Designing a nanobody against an MmyB-like ligand binding domain

How does a binder cover a helix on which greasy and charged side chains sit close together, while also meeting the polar backbone of a neighbouring loop? That was the problem posed by this site on an MmyB-like transcription regulator ligand binding domain-containing protein from Actinomycetes. Every structure and outcome here was a computational prediction, and none was checked by experiment.

The target sequence was: MRPSVLRIVEGLHDQPAYVRNNRMDIPAANPLARALLSEVFEQEPANTCRFVLLDPRATRLYPDWERVARDAVGVLRVEVAKNPYDRELSNLIGELSTRSDAFRTMWGAHDVHVFTEGTKRFHHPAVGEMELVHESLDLPGEQGLSITVYGADPGTPAADALKLLASWAASQNRDAAASQADTEH

The starting nanobody was: QVQLQESGGGLVQAGGSLRLSCAASGRTSSINIVGWFRKAPGKEREFVAAIILAKNSAYYADSVKGRFAFSRDNAKNTVYLQMNSLKPEDTAVYYCVAVLPYDPDLPPSSNNLYWGQGTQVTVSS

Predicted complex (target, then binder):
Amino acid sequence: MRPSVLRIVEGLHDQPAYVRNNRMDIPAANPLARALLSEVFEQEPANTCRFVLLDPRATRLYPDWERVARDAVGVLRVEVAKNPYDRELSNLIGELSTRSDAFRTMWGAHDVHVFTEGTKRFHHPAVGEMELVHESLDLPGEQGLSITVYGADPGTPAADALKLLASWAASQNRDAAASQADTEH
Amino acid sequence: QVQLQESGGGLVQAGGSLRLSCAASGRTSSINIVGWFRKAPGKEREFVAAIILAKNSAYYADSVKGRFAFSRDNAKNTVYLQMNSLKPEDTAVYYCVAVLPYDPDLPPSSNNLYWGQGTQVTVSS
């Protein structure tokens, strides 16, 4: 991945932003995206499709979980058609087929609705409910990579929640790097 | 389920100081984050500062860093925002907000953000 792509993602200080590959792995994310998807990043490599379909916390993080799951399955179906010999993609589909009743049902329905722009609701464990808009930006010079960016309109409850999320994220980083004595009175 | 009462606003000359208070009542032991936002006429609501209560770690917007500071009185369930070196640009209604962790026993339509009614801060030149 080109360093210029990383600089773009890291330069989006006020918006959660991450790079996604064609298997829905997250090879790079800015601090705010890591905070938003903190539960997804507990596994390495971080993968949104595995989280949505296999982690029981996904139904809490995504109040509209069924739509989120159908969208993820649709993405994988499109990518299989584009890349029929990608072994890592085939392994992921085999794992999901084995371990997820929801994946088997949604895959068998052959739904190919691929969903690009719109809103997604989150119930974040630290900051609660946020309805964020998102955009996906393809990277023509980077095979199978795209940038996903979330945001909220100024003056909305979601914009307030993103600011609080950023504060929470900063406190997590300070705990990893510093003592608990860093307090204000 | 949480009620917030701001106080400490008022009129002050540029360069002066004020201390805002945010007193919480109700389910105060469940509060995770306390924050301050401000709204000036013709501008959108702006983040000022937040404190993560469990960690006692504070975070400030760049425009106020070094001039504003949190302190707490846990016995009174109150956080304070000390505002020093005030500028006319700091003139706004200041709102306190409390964040409670998600609770599956609460109604699905609930907002985890609880807002106070605001206190006016006016900084004259």

In the starting model, the binder's framework residues Phe37, Arg45, Phe47 and Trp115 gathered around target Asp160, Lys163 and Leu164. CDR2 followed that helix from Ser167 to Asp175, while CDR3 reached target Arg60 and the strand and loop around His123 to Gly128. Each step mutated the current lead, meaning the best design so far.

1. A first look at I33K suggested a large loss of predicted binding. Binder Ile33, in CDR1, had rested against target Trp168, and with lysine there the nanobody could no longer be placed reliably. A charged group was probably a poor substitute for hydrocarbon beside that aromatic ring. The starting design remained the current lead.

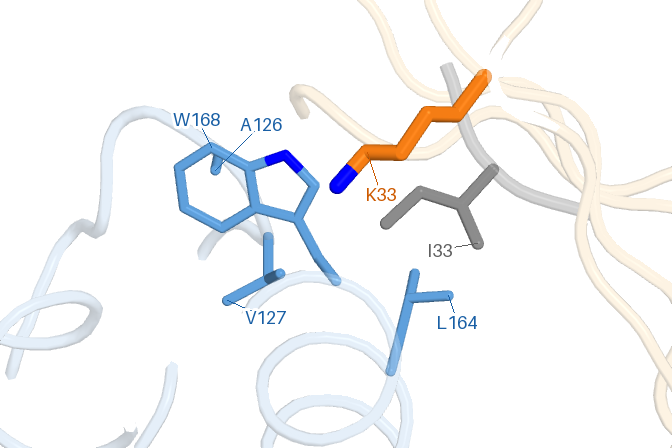
I33K is shown near target Ala126, Val127, Leu164 and Trp168, with the old side chain gray, the new one orange and target residues blue. In every panel, a dashed line is a polar contact in that particular model; the text counts only contacts that most of the models share.

2. The S110A mutation left predicted affinity about the same. Serine at this CDR3 position only grazed target Glu129, and alanine did likewise, so the hydroxyl appeared to contribute little. The mutation was not kept.

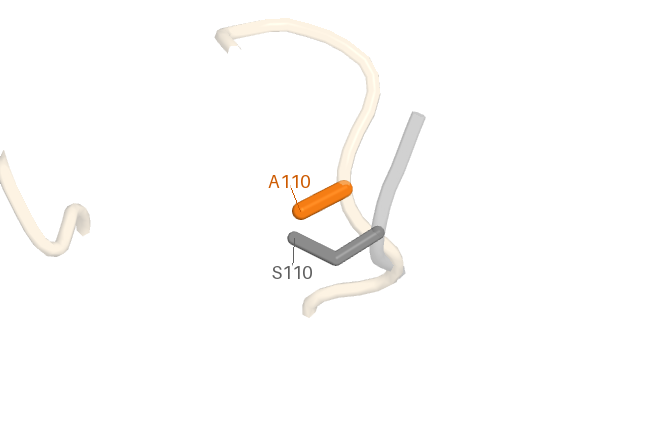
S110A is shown, with no target residue close enough to be drawn.

3. Relative to the current lead, I33P greatly weakened the modelled association and was dropped. Where isoleucine had met target Trp168, proline gave no dependable binding geometry. Proline restricts the backbone and lacks an amide hydrogen, so it may have distorted CDR1. Neither replacement offered isoleucine's branched, nonpolar shape.

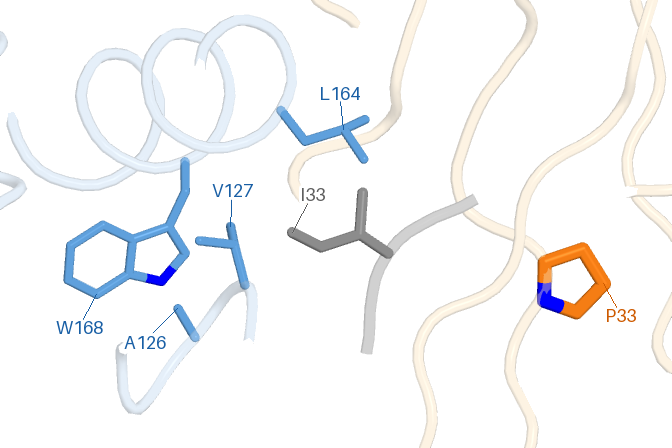
The I33P variant is laid onto the earlier design's pose, near target Ala126, Val127, Leu164 and Trp168.

4. Together, N56T and Y102F seemed to hurt predicted binding, and neither was kept. Binder Asn56, in CDR2, had only brushed target Glu184, and threonine found no lasting partner. In CDR3, Tyr102 had lain against target Arg60 and His123, whereas phenylalanine hardly reached them. The hydroxyl may have helped seat the ring among these polar side chains, but the two mutations were not tested separately.

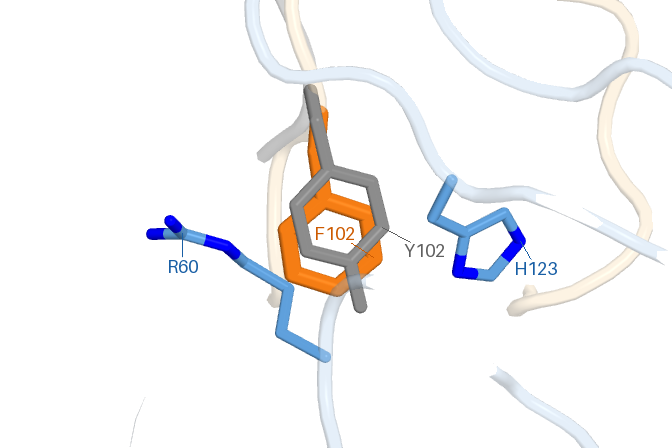
Y102F is shown with target Arg60 and His123.

5. The I52W mutation severely compromised predicted affinity and was discarded. Binder Ile52, in CDR2, had fitted against Ser167, Trp168 and Ser171 on the target helix, while tryptophan retained only Trp168. The bulky indole was probably too large to let CDR2 settle along the helix.

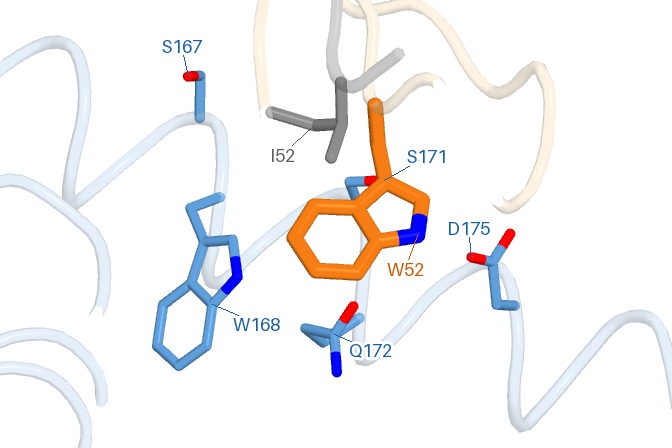
I52W is shown with target Ser167, Trp168, Ser171, Gln172 and Asp175.

6. Compared with the current lead, I52V strengthened the modelled association and was carried forward. Valine stayed against target Trp168 and Ser171 but gave up Ser167, so added contact did not explain the gain. Taken with the tryptophan result, this suggested a tight space that suited a smaller branched side chain.

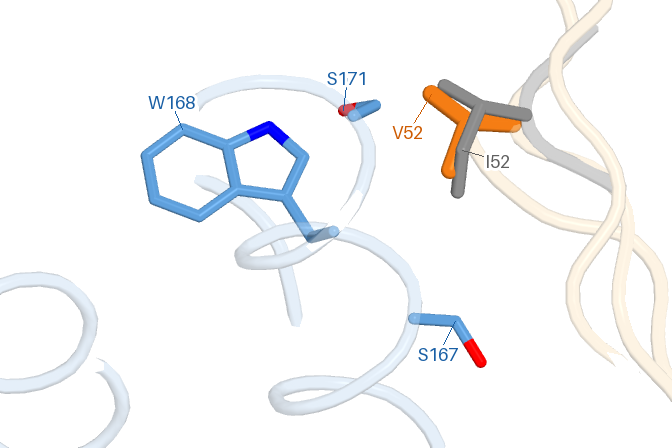
I52V is shown with target Ser167, Trp168 and Ser171.

7. Pairing G35L with Y102W appeared to hurt predicted binding badly, and both were dropped. Binder Gly35 had made no persistent target contact, while Tyr102 had leaned on target Arg60 and His123. The double mutant yielded no trustworthy complex. Either enlargement could have caused crowding, leucine within the nanobody or tryptophan at the interface.

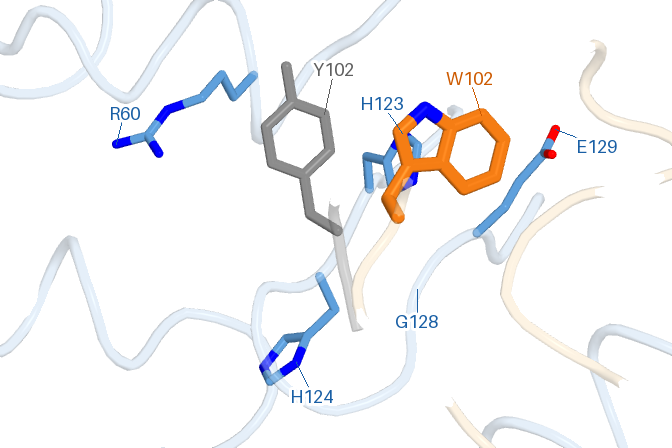
Y102W is shown with the variant laid onto the earlier design's pose, near target Arg60, His123, His124, Gly128 and Glu129.

8. The Y59Q mutation spared predicted affinity without improving it, and was not adopted. Binder Tyr59, in CDR2, had contacted target Ser167, and glutamine reached Ala170 as well. Elsewhere, binder Ile33 regained contact with target Trp168, and binder Tyr102 settled against target Pro125 with a hydrogen bond between their backbones. The extra contacts brought no evident benefit.

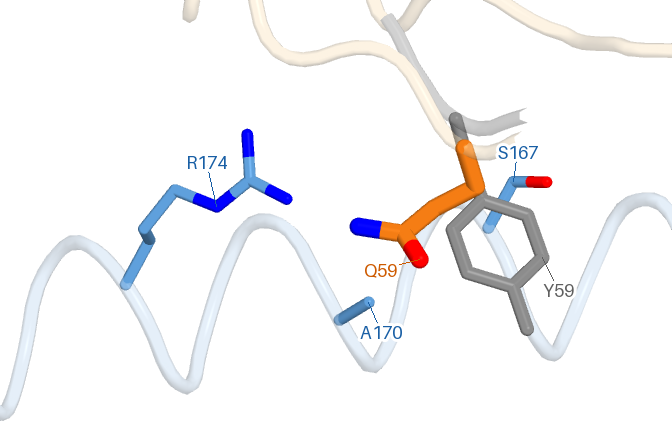
Y59Q is shown with target Ser167, Ala170 and Arg174.

9. Against the current lead, V99D sharply weakened the computed association and was rejected. Binder Val99, in CDR3, had nestled against target Val127 and Leu164, and with aspartate no convincing arrangement emerged. The likely cost was stripping water from a carboxylate beside hydrocarbon side chains that could offer no hydrogen bonds in return.

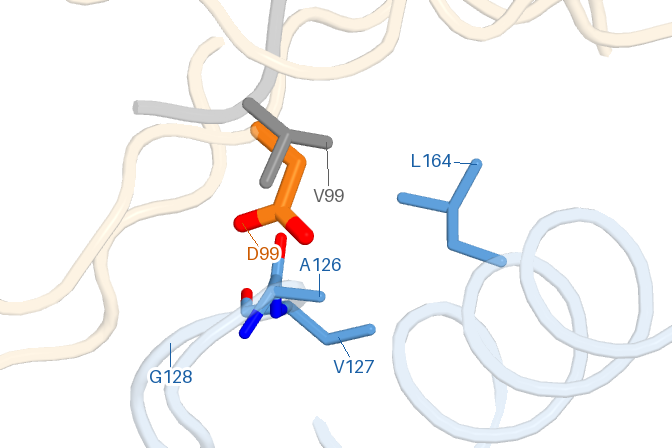
V99D is shown with target Ala126, Val127, Gly128 and Leu164.

10. P107Q looked neutral for predicted binding and was not kept. Neither proline nor glutamine at this CDR3 position engaged the target consistently, which probably explained the tolerance. Binder Ile33 again picked up target Trp168, with no clear gain.

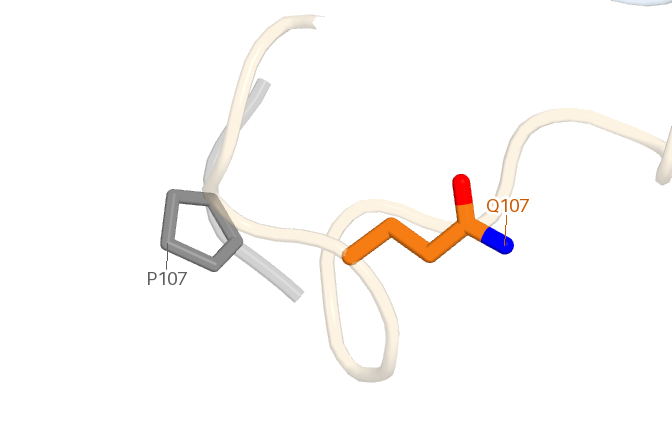
P107Q is shown with the old binder laid onto the new pose and no target residue close enough to be drawn.

11. The K55E and Y102N mutations together left predicted affinity roughly unchanged, so the current lead stood. Binder Lys55, in CDR2, had formed a salt bridge with target Asp175 and a hydrogen bond to Gln172; glutamate kept only the contact with Ser171. Binder Asn102 traded tyrosine's packing against target Arg60 and His123 for a backbone-to-backbone hydrogen bond with Pro125. Binder Pro108 also switched from hydrogen bonding to packing at target His123. Either the salt bridge was worth little, or gains elsewhere offset its loss.

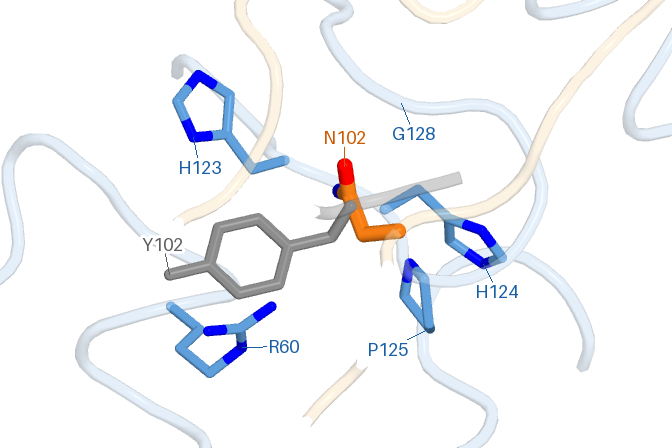
Y102N is shown with target Arg60, His123, His124, Pro125 and Gly128.

12. Relative to the current lead, P101K with N112R strengthened the predicted association, and both CDR3 mutations were carried forward. Binder Pro101 had skimmed target Pro125 and Ala126, and lysine made no stable contact. Binder Asn112 had touched target Gly128 and hydrogen bonded to the backbone of Glu129. Arginine kept Gly128 and bonded instead to the backbones of His124, Pro125 and Ala126, while binder Asn32 lost its bond to Ala126. A long side chain tipped with hydrogen bond donors plausibly suited this loop's carbonyls, although neither mutation could be credited alone.

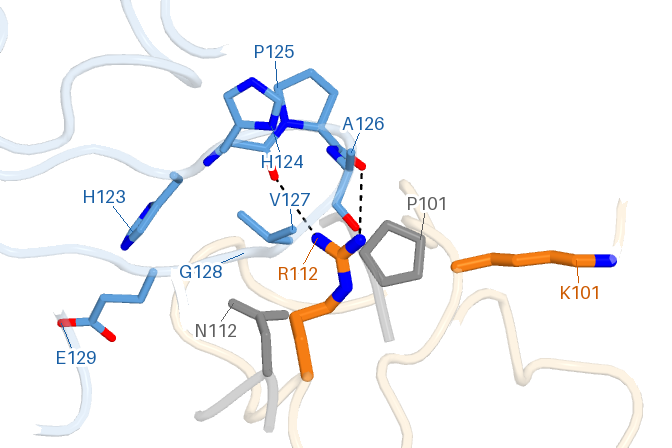
N112R and P101K are shown with the target segment from His123 to Glu129.

13. Combining S57N and Y102R seemed to reduce predicted binding, and the pair was set aside. At CDR2 position 57, serine and asparagine both met target Ser171. Binder Arg102 stayed against target Arg60, as tyrosine had, but brought like charges together. Repulsion was the likelier explanation, though S57N could have contributed.

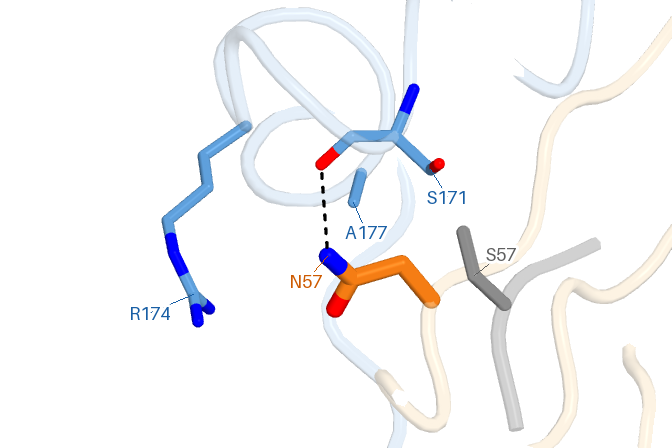
S57N is shown with target Ser171, Arg174 and Ala177.

14. The L113R mutation boosted predicted affinity and joined the current lead. Binder Leu113, in CDR3, had rested on target Leu164. Arginine instead lay along target Glu129 and hydrogen bonded to the backbones of Val127 and Glu129, while binder Tyr102 gained contact with target Pro125. These bonds, perhaps helped by the glutamate's opposite charge, apparently outweighed the lost hydrophobic contact.

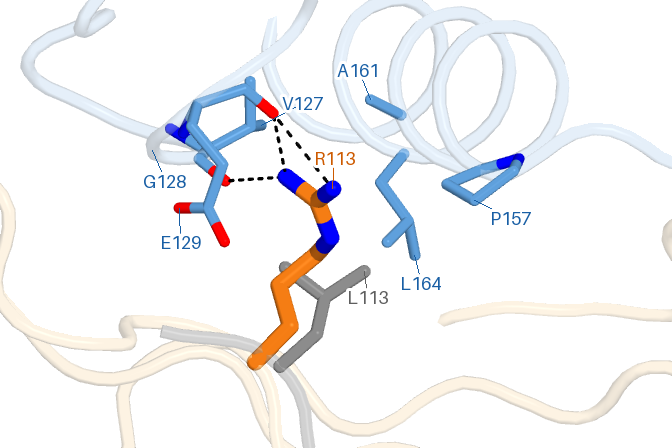
L113R is shown with target Val127, Gly128, Glu129, Pro157, Ala161 and Leu164.

15. Compared with the current lead, P108T did not appreciably alter the modelled association and was not kept. The backbone of binder Pro108, in CDR3, had hydrogen bonded to target His123, whereas threonine made only glancing contact with His123 and Arg60. That bond therefore seemed dispensable.

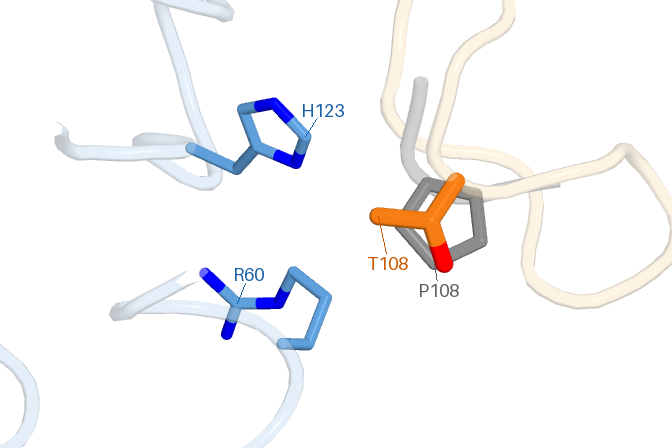
P108T is shown with target Arg60 and His123.

The best design came from step 14 and carried I52V, P101K, N112R and L113R. It was predicted to bind far better than the start, and its interface was modelled with confidence.

Its sequence was: QVQLQESGGGLVQAGGSLRLSCAASGRTSSINIVGWFRKAPGKEREFVAAIVLAKNSAYYADSVKGRFAFSRDNAKNTVYLQMNSLKPEDTAVYYCVAVLKYDPDLPPSSNRRYWGQGTQVTVSS

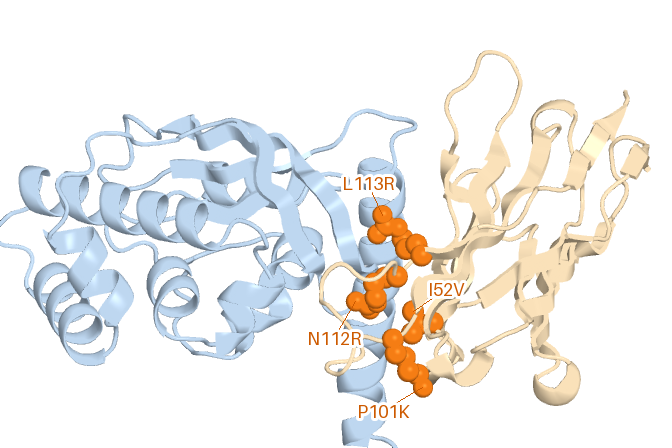
The whole final complex is shown with the target pale blue, the binder pale orange and the side chains that differ from the start as orange spheres.

So what did this target want? The predictions favored compact nonpolar side chains on the binder: valine at 52 against the target helix near Ser171, and valine at 99 against target Val127. They also favored isoleucine at binder position 33 over lysine or proline, although its contact with target Trp168 came and went. Along target His124 to Glu129, they favored long hydrogen bond donors that reached the backbone, namely binder Arg113 and, with less certainty, Arg112, which was tested only alongside Lys101.

Binder Phe37, Arg45, Phe47, Val97 and Trp115 supplied mostly nonpolar cover for target Asp160, Lys163 and Leu164, plus a salt bridge, but were never varied. Binder Lys55, Tyr59 and Tyr102 also stayed in the interface, yet each was replaced in some variant without a clear net cost. The predictions argued against charge at binder positions 33 and 99, against bulk at 52 and, more tentatively, against a positive side chain at 102 beside target Arg60.